Researcher: The target is Dnd system-associated protein 4 from Bacillaceae, or possibly one domain of it, and the binder is a nanobody.

Target sequence: MSLGNRIYVRKKYIDIYRELRTDKPSSPRIFTENKDLFVLCSTIGFKFGKRNELKNTEMLLWSGTLDEHQDTILKAIAVKSSDEQNLSILDDQEKVYRIAEQYADKGMEILIVEIFQPYIKEQEDGTLTIVYNEKADLLKQLIYYVDSMNEEISPFE

Starting nanobody: QVQLQESGGGLVQAGGSLTLSCAVSGLTDSIDQIGWFRQAPGKEREFVAAIILFISATYYTDSVKGRFTISRDNAKNTVFLQMNSLKPEDTAVYYCAASTNLPRFLRFRAEEYDYWGQGTQVTVSS

This is the structural model for those sequences.
Amino acid sequence: MSLGNRIYVRKKYIDIYRELRTDKPSSPRIFTENKDLFVLCSTIGFKFGKRNELKNTEMLLWSGTLDEHQDTILKAIAVKSSDEQNLSILDDQEKVYRIAEQYADKGMEILIVEIFQPYIKEQEDGTLTIVYNEKADLLKQLIYYVDSMNEEISPFE
Amino acid sequence: QVQLQESGGGLVQAGGSLTLSCAVSGLTDSIDQIGWFRQAPGKEREFVAAIILFISATYYTDSVKGRFTISRDNAKNTVFLQMNSLKPEDTAVYYCAASTNLPRFLRFRAEEYDYWGQGTQVTVSS
Repeated sequence: MSLGNRIYVRKKYIDIYRELRTDKPSSPRIFTENKDLFVLCSTIGFKFGKRNELKNTEMLLWSGTLDEHQDTILKAIAVKSSDEQNLSILDDQEKVYRIAEQYADKGMEILIVEIFQPYIKEQEDGTLTIVYNEKADLLKQLIYYVDSMNEEISPFE
Repeated sequence: QVQLQESGGGLVQAGGSLTLSCAVSGLTDSIDQIGWFRQAPGKEREFVAAIILFISATYYTDSVKGRFTISRDNAKNTVFLQMNSLKPEDTAVYYCAASTNLPRFLRFRAEEYDYWGQGTQVTVSS
């Protein structure tokens, strides 16, 4: 079974991915695997129609770990984002994931700004992590945000 | 309790450059973002640019992307708006504003800003 392509994220965000898939005594994990949050972030960036150039990256996951639905979502995003908006981009699998990374970087930035900021701690090396607040239900906040975003930001807009 | 003072406005020819400064003082520890707005005669105040202080993320209205840059100094007392490739339609009074709230869906609305400077005039001649 092929591992596929390496998928990268901004090094500044790598520990956010790790923390949100880690069980804690007072706060169970929100995501089972890194790919789940990555695809969510890619979708958020795409919904806003915004993506970032990446610098100082770290490998997060292999594309071969994506399930069929997740991989299809990223491929659809790449087709819709290409200058030609045609299927030929699917012949270049690496470019599909480079586009997904750019959208995921913007999506994580948006989540930090609008949702995670009360829980964010900056580490000594400049990377970010999340410290759960016992009074917060972060999963419910994420679900509410995504549901509200779908009402406020139309894909046909 | 938070005071904002703009400076750096003036008259400049089209294609020129200008840097606006916003000095921030007072009880600033609750400020989440600082933005620039502008108001041309007979028009509503419109969003230009904002910086989210915690992560230094920056946002711009479409008409200024690639021409304007918002930044702040390392001492965190001053926010700048570098304006390049100025056009006559950039003519306006520019306001610095601060908010104790984060944006929602990246919408930067004037009514969400709690503190305002007095404004500085920018005039771009053709």

What is the site like?

Modeller: It is mostly helical, mixing hydrophobic and charged side chains. The nanobody's CDR2 loop lies along target Glu109, Ile112, Val113, Gln117 and Ile120. In CDR3, Phe105 nestles among target Phe48, Tyr145, Met149 and Ile153, with Leu106 and Arg107 alongside. Numbering is sequential along each chain, with no antibody scheme applied.

Every structure and binding outcome here is computed rather than measured. Each design makes replacements in the parent, meaning the best nanobody so far.

Researcher: True or false: compared with the parent, leucine 106 to serine changes predicted binding very little.

Modeller: False; predicted binding deteriorates. Leu106 rests against target Phe48, Lys50 and Ile110, while its backbone hydrogen-bonds to Glu114. Serine keeps that bond but loses the side-chain packing, probably because it is too small and polar to cover the patch.

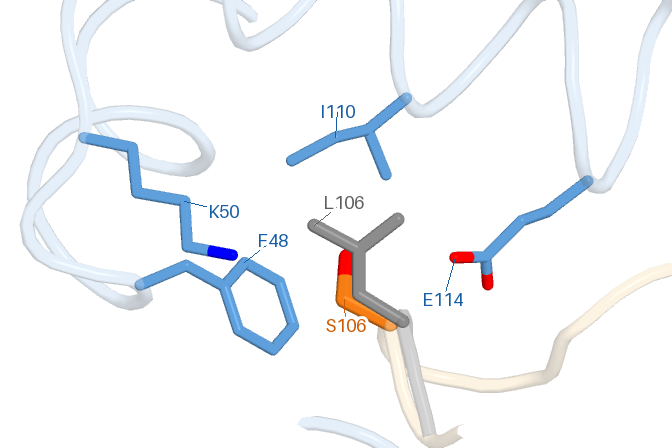
Leucine 106 to serine near Phe48, Lys50, Ile110 and Glu114, with the old side chain gray, the new one orange and target residues blue. In every panel, a dashed line is a polar contact in that particular model; the text goes by what most predictions agree on, which may be fewer bonds.

Researcher: Does leucine 106 to arginine compromise predicted recognition of the target?

Modeller: Yes, severely, and no reliable binding arrangement emerges. I can only infer that a long, positive side chain suits neither the hydrophobic patch leucine covers nor the neighbouring target Lys50.

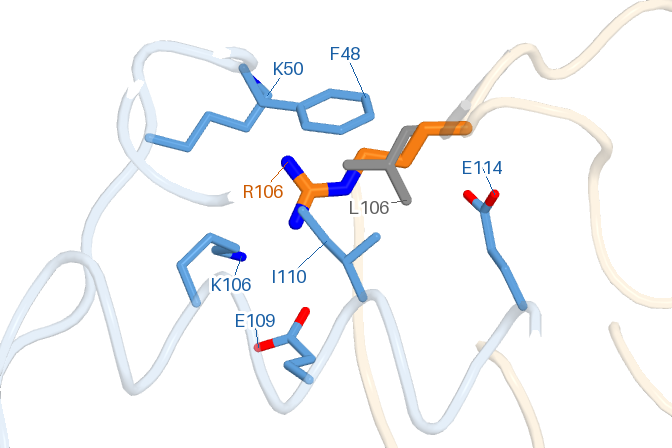
Leucine 106 to arginine, overlaid on the parent's pose near target Phe48, Lys50, Ile110 and Glu114.

Researcher: Describe the change in predicted affinity from isoleucine 52 to phenylalanine together with isoleucine 55 to arginine.

Modeller: Predicted affinity falls sharply, and the nanobody's placement becomes uncertain. In the parent, both isoleucines touch target Val113, and Ile55 also meets Ile112. Extra bulk or charge could spoil that hydrophobic fit, but neither replacement can be singled out.

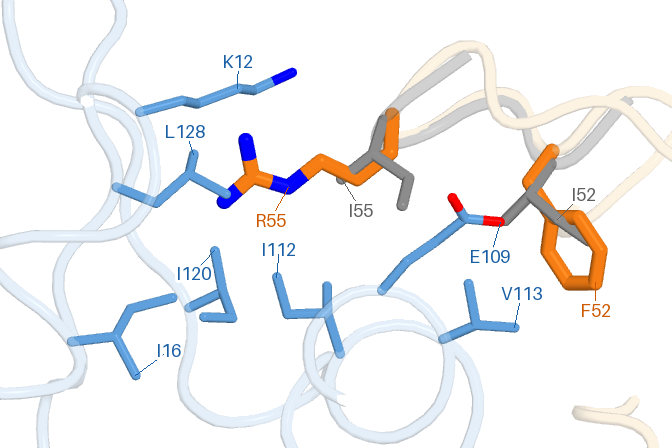
Isoleucine 52 to phenylalanine and isoleucine 55 to arginine, overlaid on the parent's pose near target Glu109, Ile112 and Val113.

Researcher: Is modelled binding lower or higher after arginine 107 to tyrosine?

Modeller: Much lower, with no dependable model of the complex. Arg107 forms a salt bridge with target Glu152 and hydrogen-bonds to its backbone. Uncharged tyrosine cannot supply the salt bridge, which suggests this pairing is an important anchor.

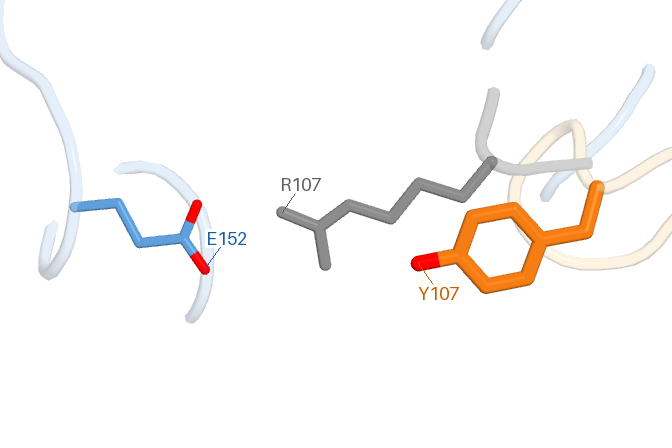
Arginine 107 to tyrosine beside target Glu152.

Researcher: Can tyrosine 59 to valine be regarded as beneficial for predicted engagement?

Modeller: No, it is detrimental. Tyr59 hydrogen-bonds to target Glu109, whereas valine has no polar group and only grazes target Lys50. CDR2 gains packing with target Ile112 and Tyr13, and the nanobody's Lys65 no longer lies near the similarly charged Lys50, but these apparently fail to compensate.

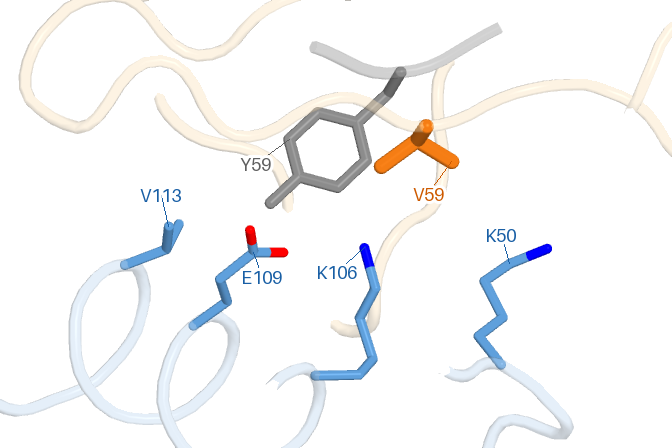
Tyrosine 59 to valine near target Lys50, Lys106, Glu109 and Val113.

Researcher: True or false: phenylalanine 54 to tyrosine leaves predicted binding much as in the parent.

Modeller: False; it deteriorates greatly, leaving no trustworthy pose. Phe54 lies against target Gln117 and Ile120. Tyrosine adds only a hydroxyl, so perhaps this spot lacks the room or a polar partner for it.

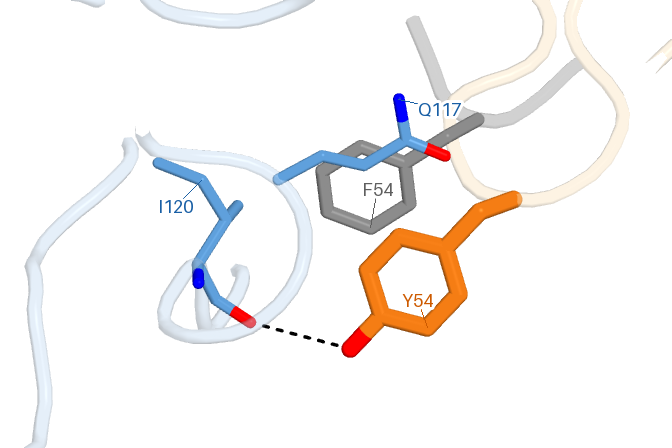
Phenylalanine 54 to tyrosine beside target Gln117 and Ile120.

Researcher: Is tyrosine 59 to phenylalanine expected to compromise recognition?

Modeller: Yes, predicted recognition weakens. The ring remains but merely brushes target Lys106 and Glu109, and the hydrogen bond to Glu109 is gone. Since only the hydroxyl is removed, that bond probably matters.

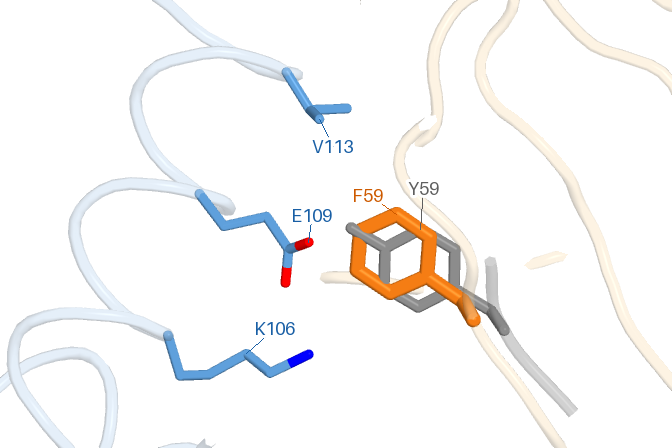
Tyrosine 59 to phenylalanine near target Lys106, Glu109 and Val113.

Researcher: What happens to predicted affinity with phenylalanine 54 to leucine plus glutamate 112 to aspartate?

Modeller: It rises, and this design becomes the parent. Leu54 keeps the contacts with target Gln117 and Ile120, and the nanobody's Leu102 gains one with target Glu114. Nanobody position 112, in CDR3, has no lasting contact before or after. The smaller leucine may fit more comfortably, but this design cannot divide the credit.

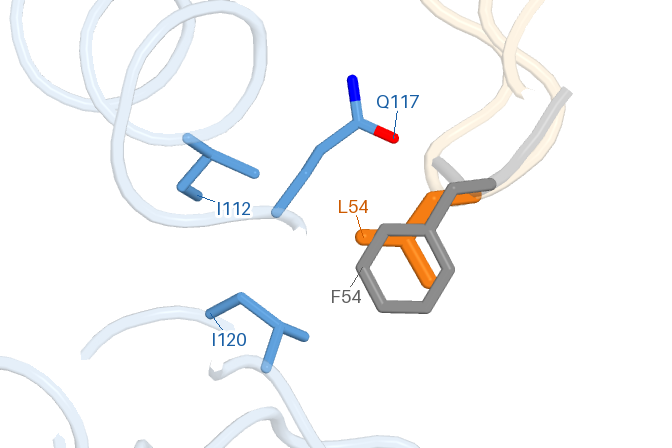
Phenylalanine 54 to leucine near target Ile112, Gln117 and Ile120.

Researcher: Is predicted binding lower or higher after aspartate 32 to arginine?

Modeller: Higher, so Arg32 joins the parent. In CDR1, Asp32 only skims target Gln117, while arginine reaches lightly to Pro118 as well. Its length may help, as may a positive charge facing an acidic protein, though such faint contacts explain little.

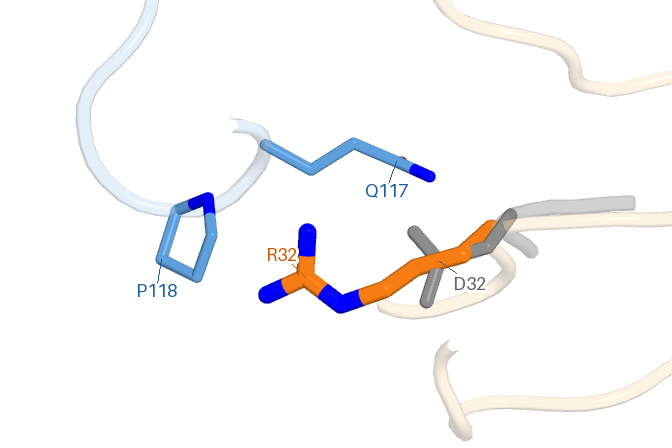
Aspartate 32 to arginine beside target Gln117 and Pro118.

Researcher: Can isoleucine 31 to threonine be counted as beneficial in the predictions?

Modeller: Yes, it is beneficial, and Thr31 is carried forward. Neither residue makes steady contact with the target. Next door, however, Arg32 now settles against target Pro118, while the nanobody's Ile55 loses touch with target Val113. The effect is presumably indirect, perhaps through the shape of CDR1.

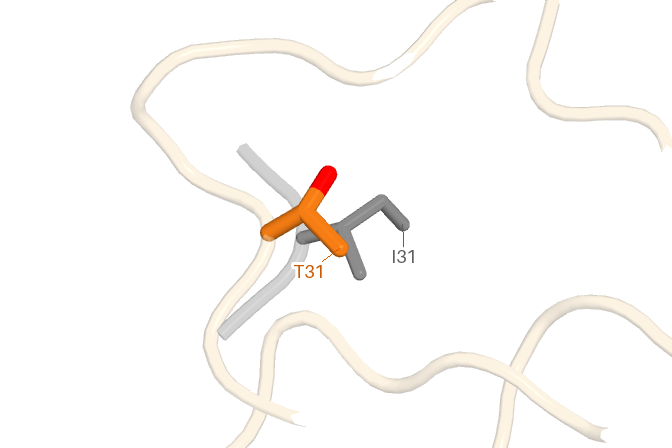
Isoleucine 31 to threonine, with no target residue close enough to be drawn.

Researcher: True or false: in this parent, leucine 54 to phenylalanine makes little difference to modelled binding.

Modeller: False; it deteriorates greatly. The restored ring keeps target Ile120 but trades Gln117 for Lys121 and Leu128, and the nanobody's Arg32 loses both Gln117 and Pro118. The larger side chain seems to disturb the surrounding fit. This isolates leucine's advantage over phenylalanine, at least in the present parent.

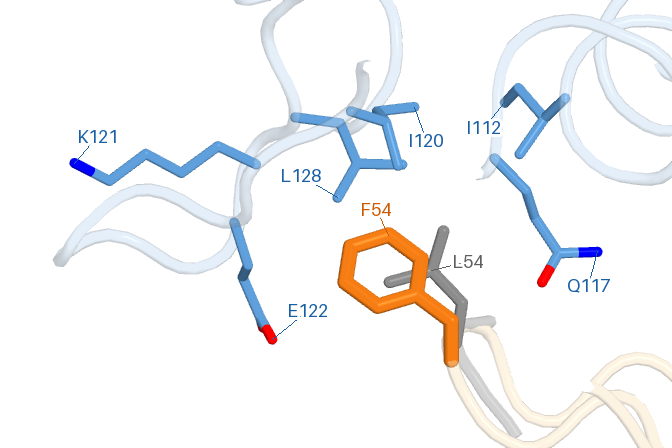
Leucine 54 to phenylalanine near target Gln117, Ile120, Lys121 and Leu128.

Researcher: Does tyrosine 59 to tryptophan compromise predicted recognition?

Modeller: Yes, severely. In this parent, Tyr59 both hydrogen-bonds to target Glu109 and leans on Val113. Tryptophan presses against Glu109 but keeps neither interaction, and the nanobody's Arg32 loses target Pro118. The indole can donate a hydrogen bond, but its geometry apparently does not suit this spot.

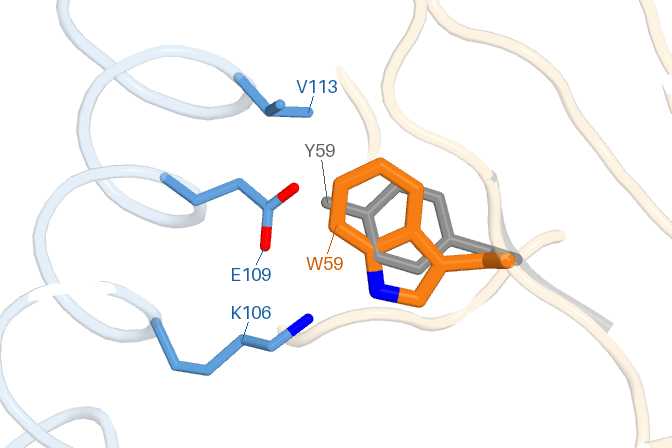
Tyrosine 59 to tryptophan near target Lys106, Glu109 and Val113.

Researcher: Describe the change in computed affinity from tyrosine 59 to leucine.

Modeller: It falls steeply. Leucine scarcely reaches target Glu109, giving up both the hydrogen bond and the Val113 contact. The nanobody's Arg104 gains packing against target Tyr145, seemingly too little to offset a shorter, nonpolar side chain at 59.

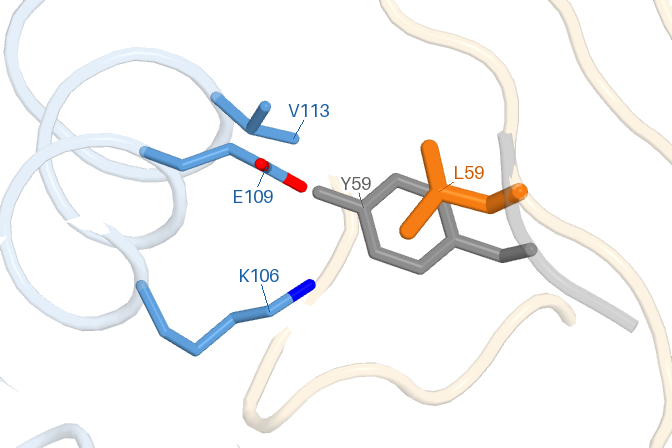
Tyrosine 59 to leucine near target Lys106, Glu109 and Val113.

Researcher: Is predicted binding lower or higher with tyrosine 59 to phenylalanine and leucine 106 to isoleucine together?

Modeller: Much lower. Phe59 keeps target Val113 but cannot hydrogen-bond to Glu109. Ile106 retains Ile110 and the backbone bond, yet shifts from Phe48 and Lys50 toward Val113 and Glu114. The nanobody's Phe105 also loses target Phe48 and Met149, and its Arg32 loses Pro118. Isoleucine's earlier branching may unsettle the loop, but Phe59 alone is unfavorable in the starting design, so isoleucine's share is unclear.

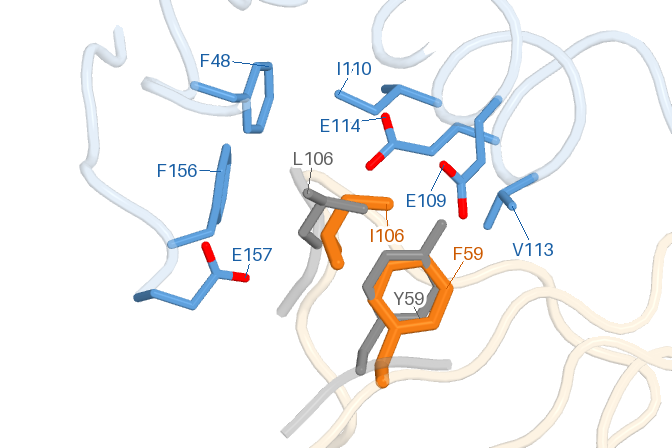
Tyrosine 59 to phenylalanine and leucine 106 to isoleucine near target Phe48, Glu109, Ile110, Val113 and Glu114.

Researcher: Can tyrosine 59 to arginine be expected to benefit engagement?

Modeller: No, it is strongly detrimental in the prediction. Arginine forms a salt bridge with target Glu109, but brings its charge close to target Lys106 and gives up Val113. The nanobody's Leu106 also loses target Lys50. Repulsion and lost packing probably outweigh the new pairing.

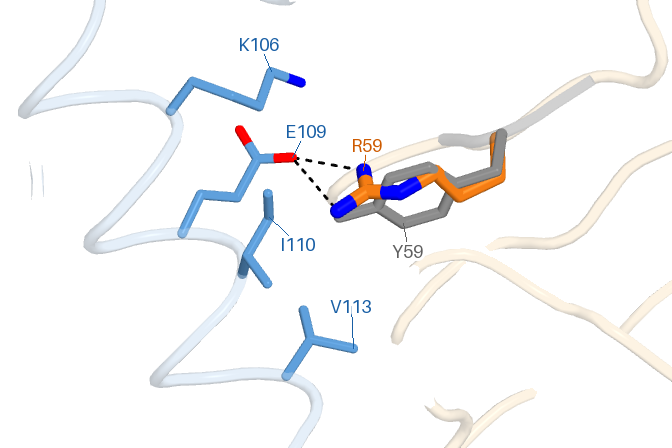
Tyrosine 59 to arginine near target Lys106, Glu109, Ile110 and Val113.

Researcher: True or false: proline 103 to arginine with arginine 104 to lysine changes predicted binding very little.

Modeller: False; it deteriorates greatly. Arg103 still touches target Val113, as proline does. Lys104, though, lacks the hydrogen bond that the parent's Arg104 makes to target Ser148, and only grazes Glu114. The nanobody's Leu54 loses target Gln117, and its Leu106 swaps Lys50 for Val113. Losing that bond or proline's rigidity could be responsible; the pair cannot be separated.

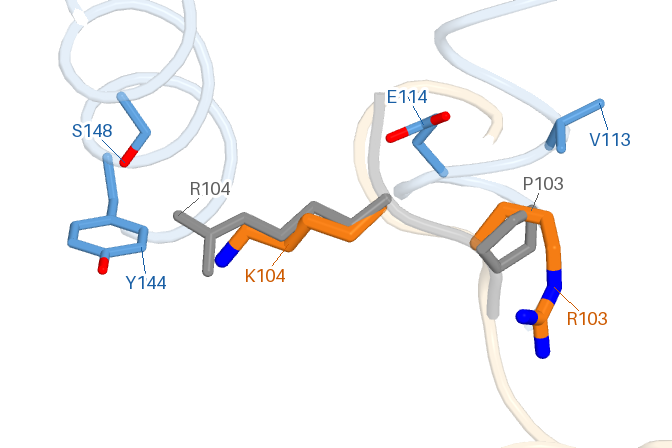
Proline 103 to arginine and arginine 104 to lysine near target Val113, Glu114, Tyr144 and Ser148.

Researcher: Does leucine 106 to valine compromise modelled recognition?

Modeller: Yes, it is compromised. Valine keeps target Phe48, Ile110 and the backbone bond to Glu114, but no longer reaches Lys50. Hydrophobicity alone seems insufficient without leucine's length and shape.

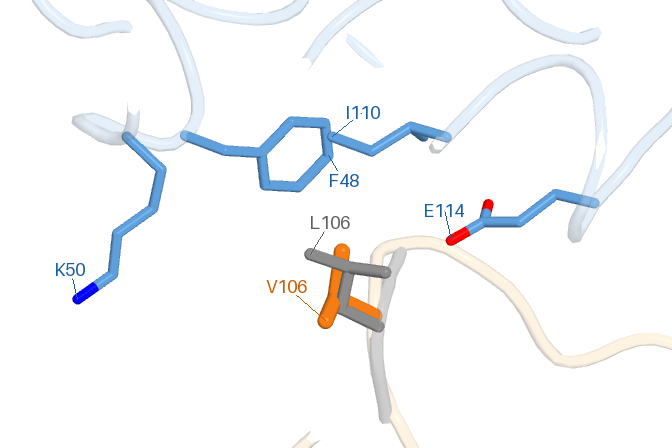
Leucine 106 to valine near target Phe48, Lys50, Ile110 and Glu114.

Researcher: How does predicted affinity respond to leucine 54 to isoleucine?

Modeller: It holds about steady, and the parent keeps leucine. Isoleucine meets the same target residues, Gln117 and Ile120, suggesting that size and hydrophobicity matter more here than the branch point.

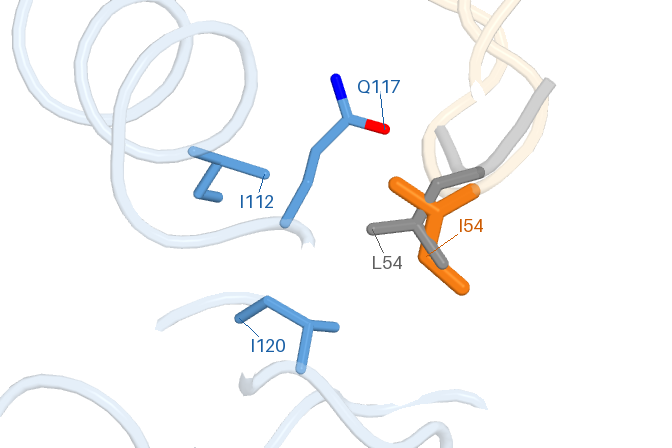
Leucine 54 to isoleucine near target Ile112, Gln117 and Ile120.

Researcher: Which design is best overall?

Modeller: The one carrying Thr31, Arg32, Leu54 and Asp112. It is predicted to bind far better than the starting nanobody, and its interface is modelled with confidence.

Final nanobody: QVQLQESGGGLVQAGGSLTLSCAVSGLTDSTRQIGWFRQAPGKEREFVAAIILLISATYYTDSVKGRFTISRDNAKNTVFLQMNSLKPEDTAVYYCAASTNLPRFLRFRAEDYDYWGQGTQVTVSS

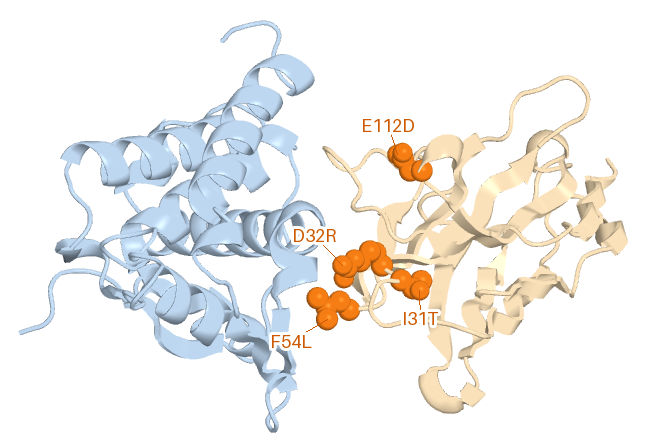
The whole final complex, with the target pale blue, the nanobody pale orange and side chains that differ from the start as orange spheres.

Researcher: What does this target want from a binder?

Modeller: In CDR3, the predictions favor leucine at 106, spanning target Phe48, Lys50 and Ile110, and arginine at 107, paired with target Glu152. The nanobody's Phe105 occupies the neighbouring hydrophobic patch, though no design replaces it. The backbones of 105 and 106 both hydrogen-bond to target Glu114.

In CDR2, they favor tyrosine at 59, which combines a hydrogen bond to target Glu109 with packing on Val113, and leucine or isoleucine at 54, against target Gln117 and Ile120. In CDR1, they favor arginine at 32, reaching target Pro118, with threonine beside it at 31.

They argue against aromatic rings at 54, smaller or charged side chains at 106, and giving up the hydroxyl-bearing ring at 59 or the charge at 107. The nanobody's Ile52, Ile55, Pro103 and Arg104 are replaced only in pairs, but the modelled losses favor keeping them too.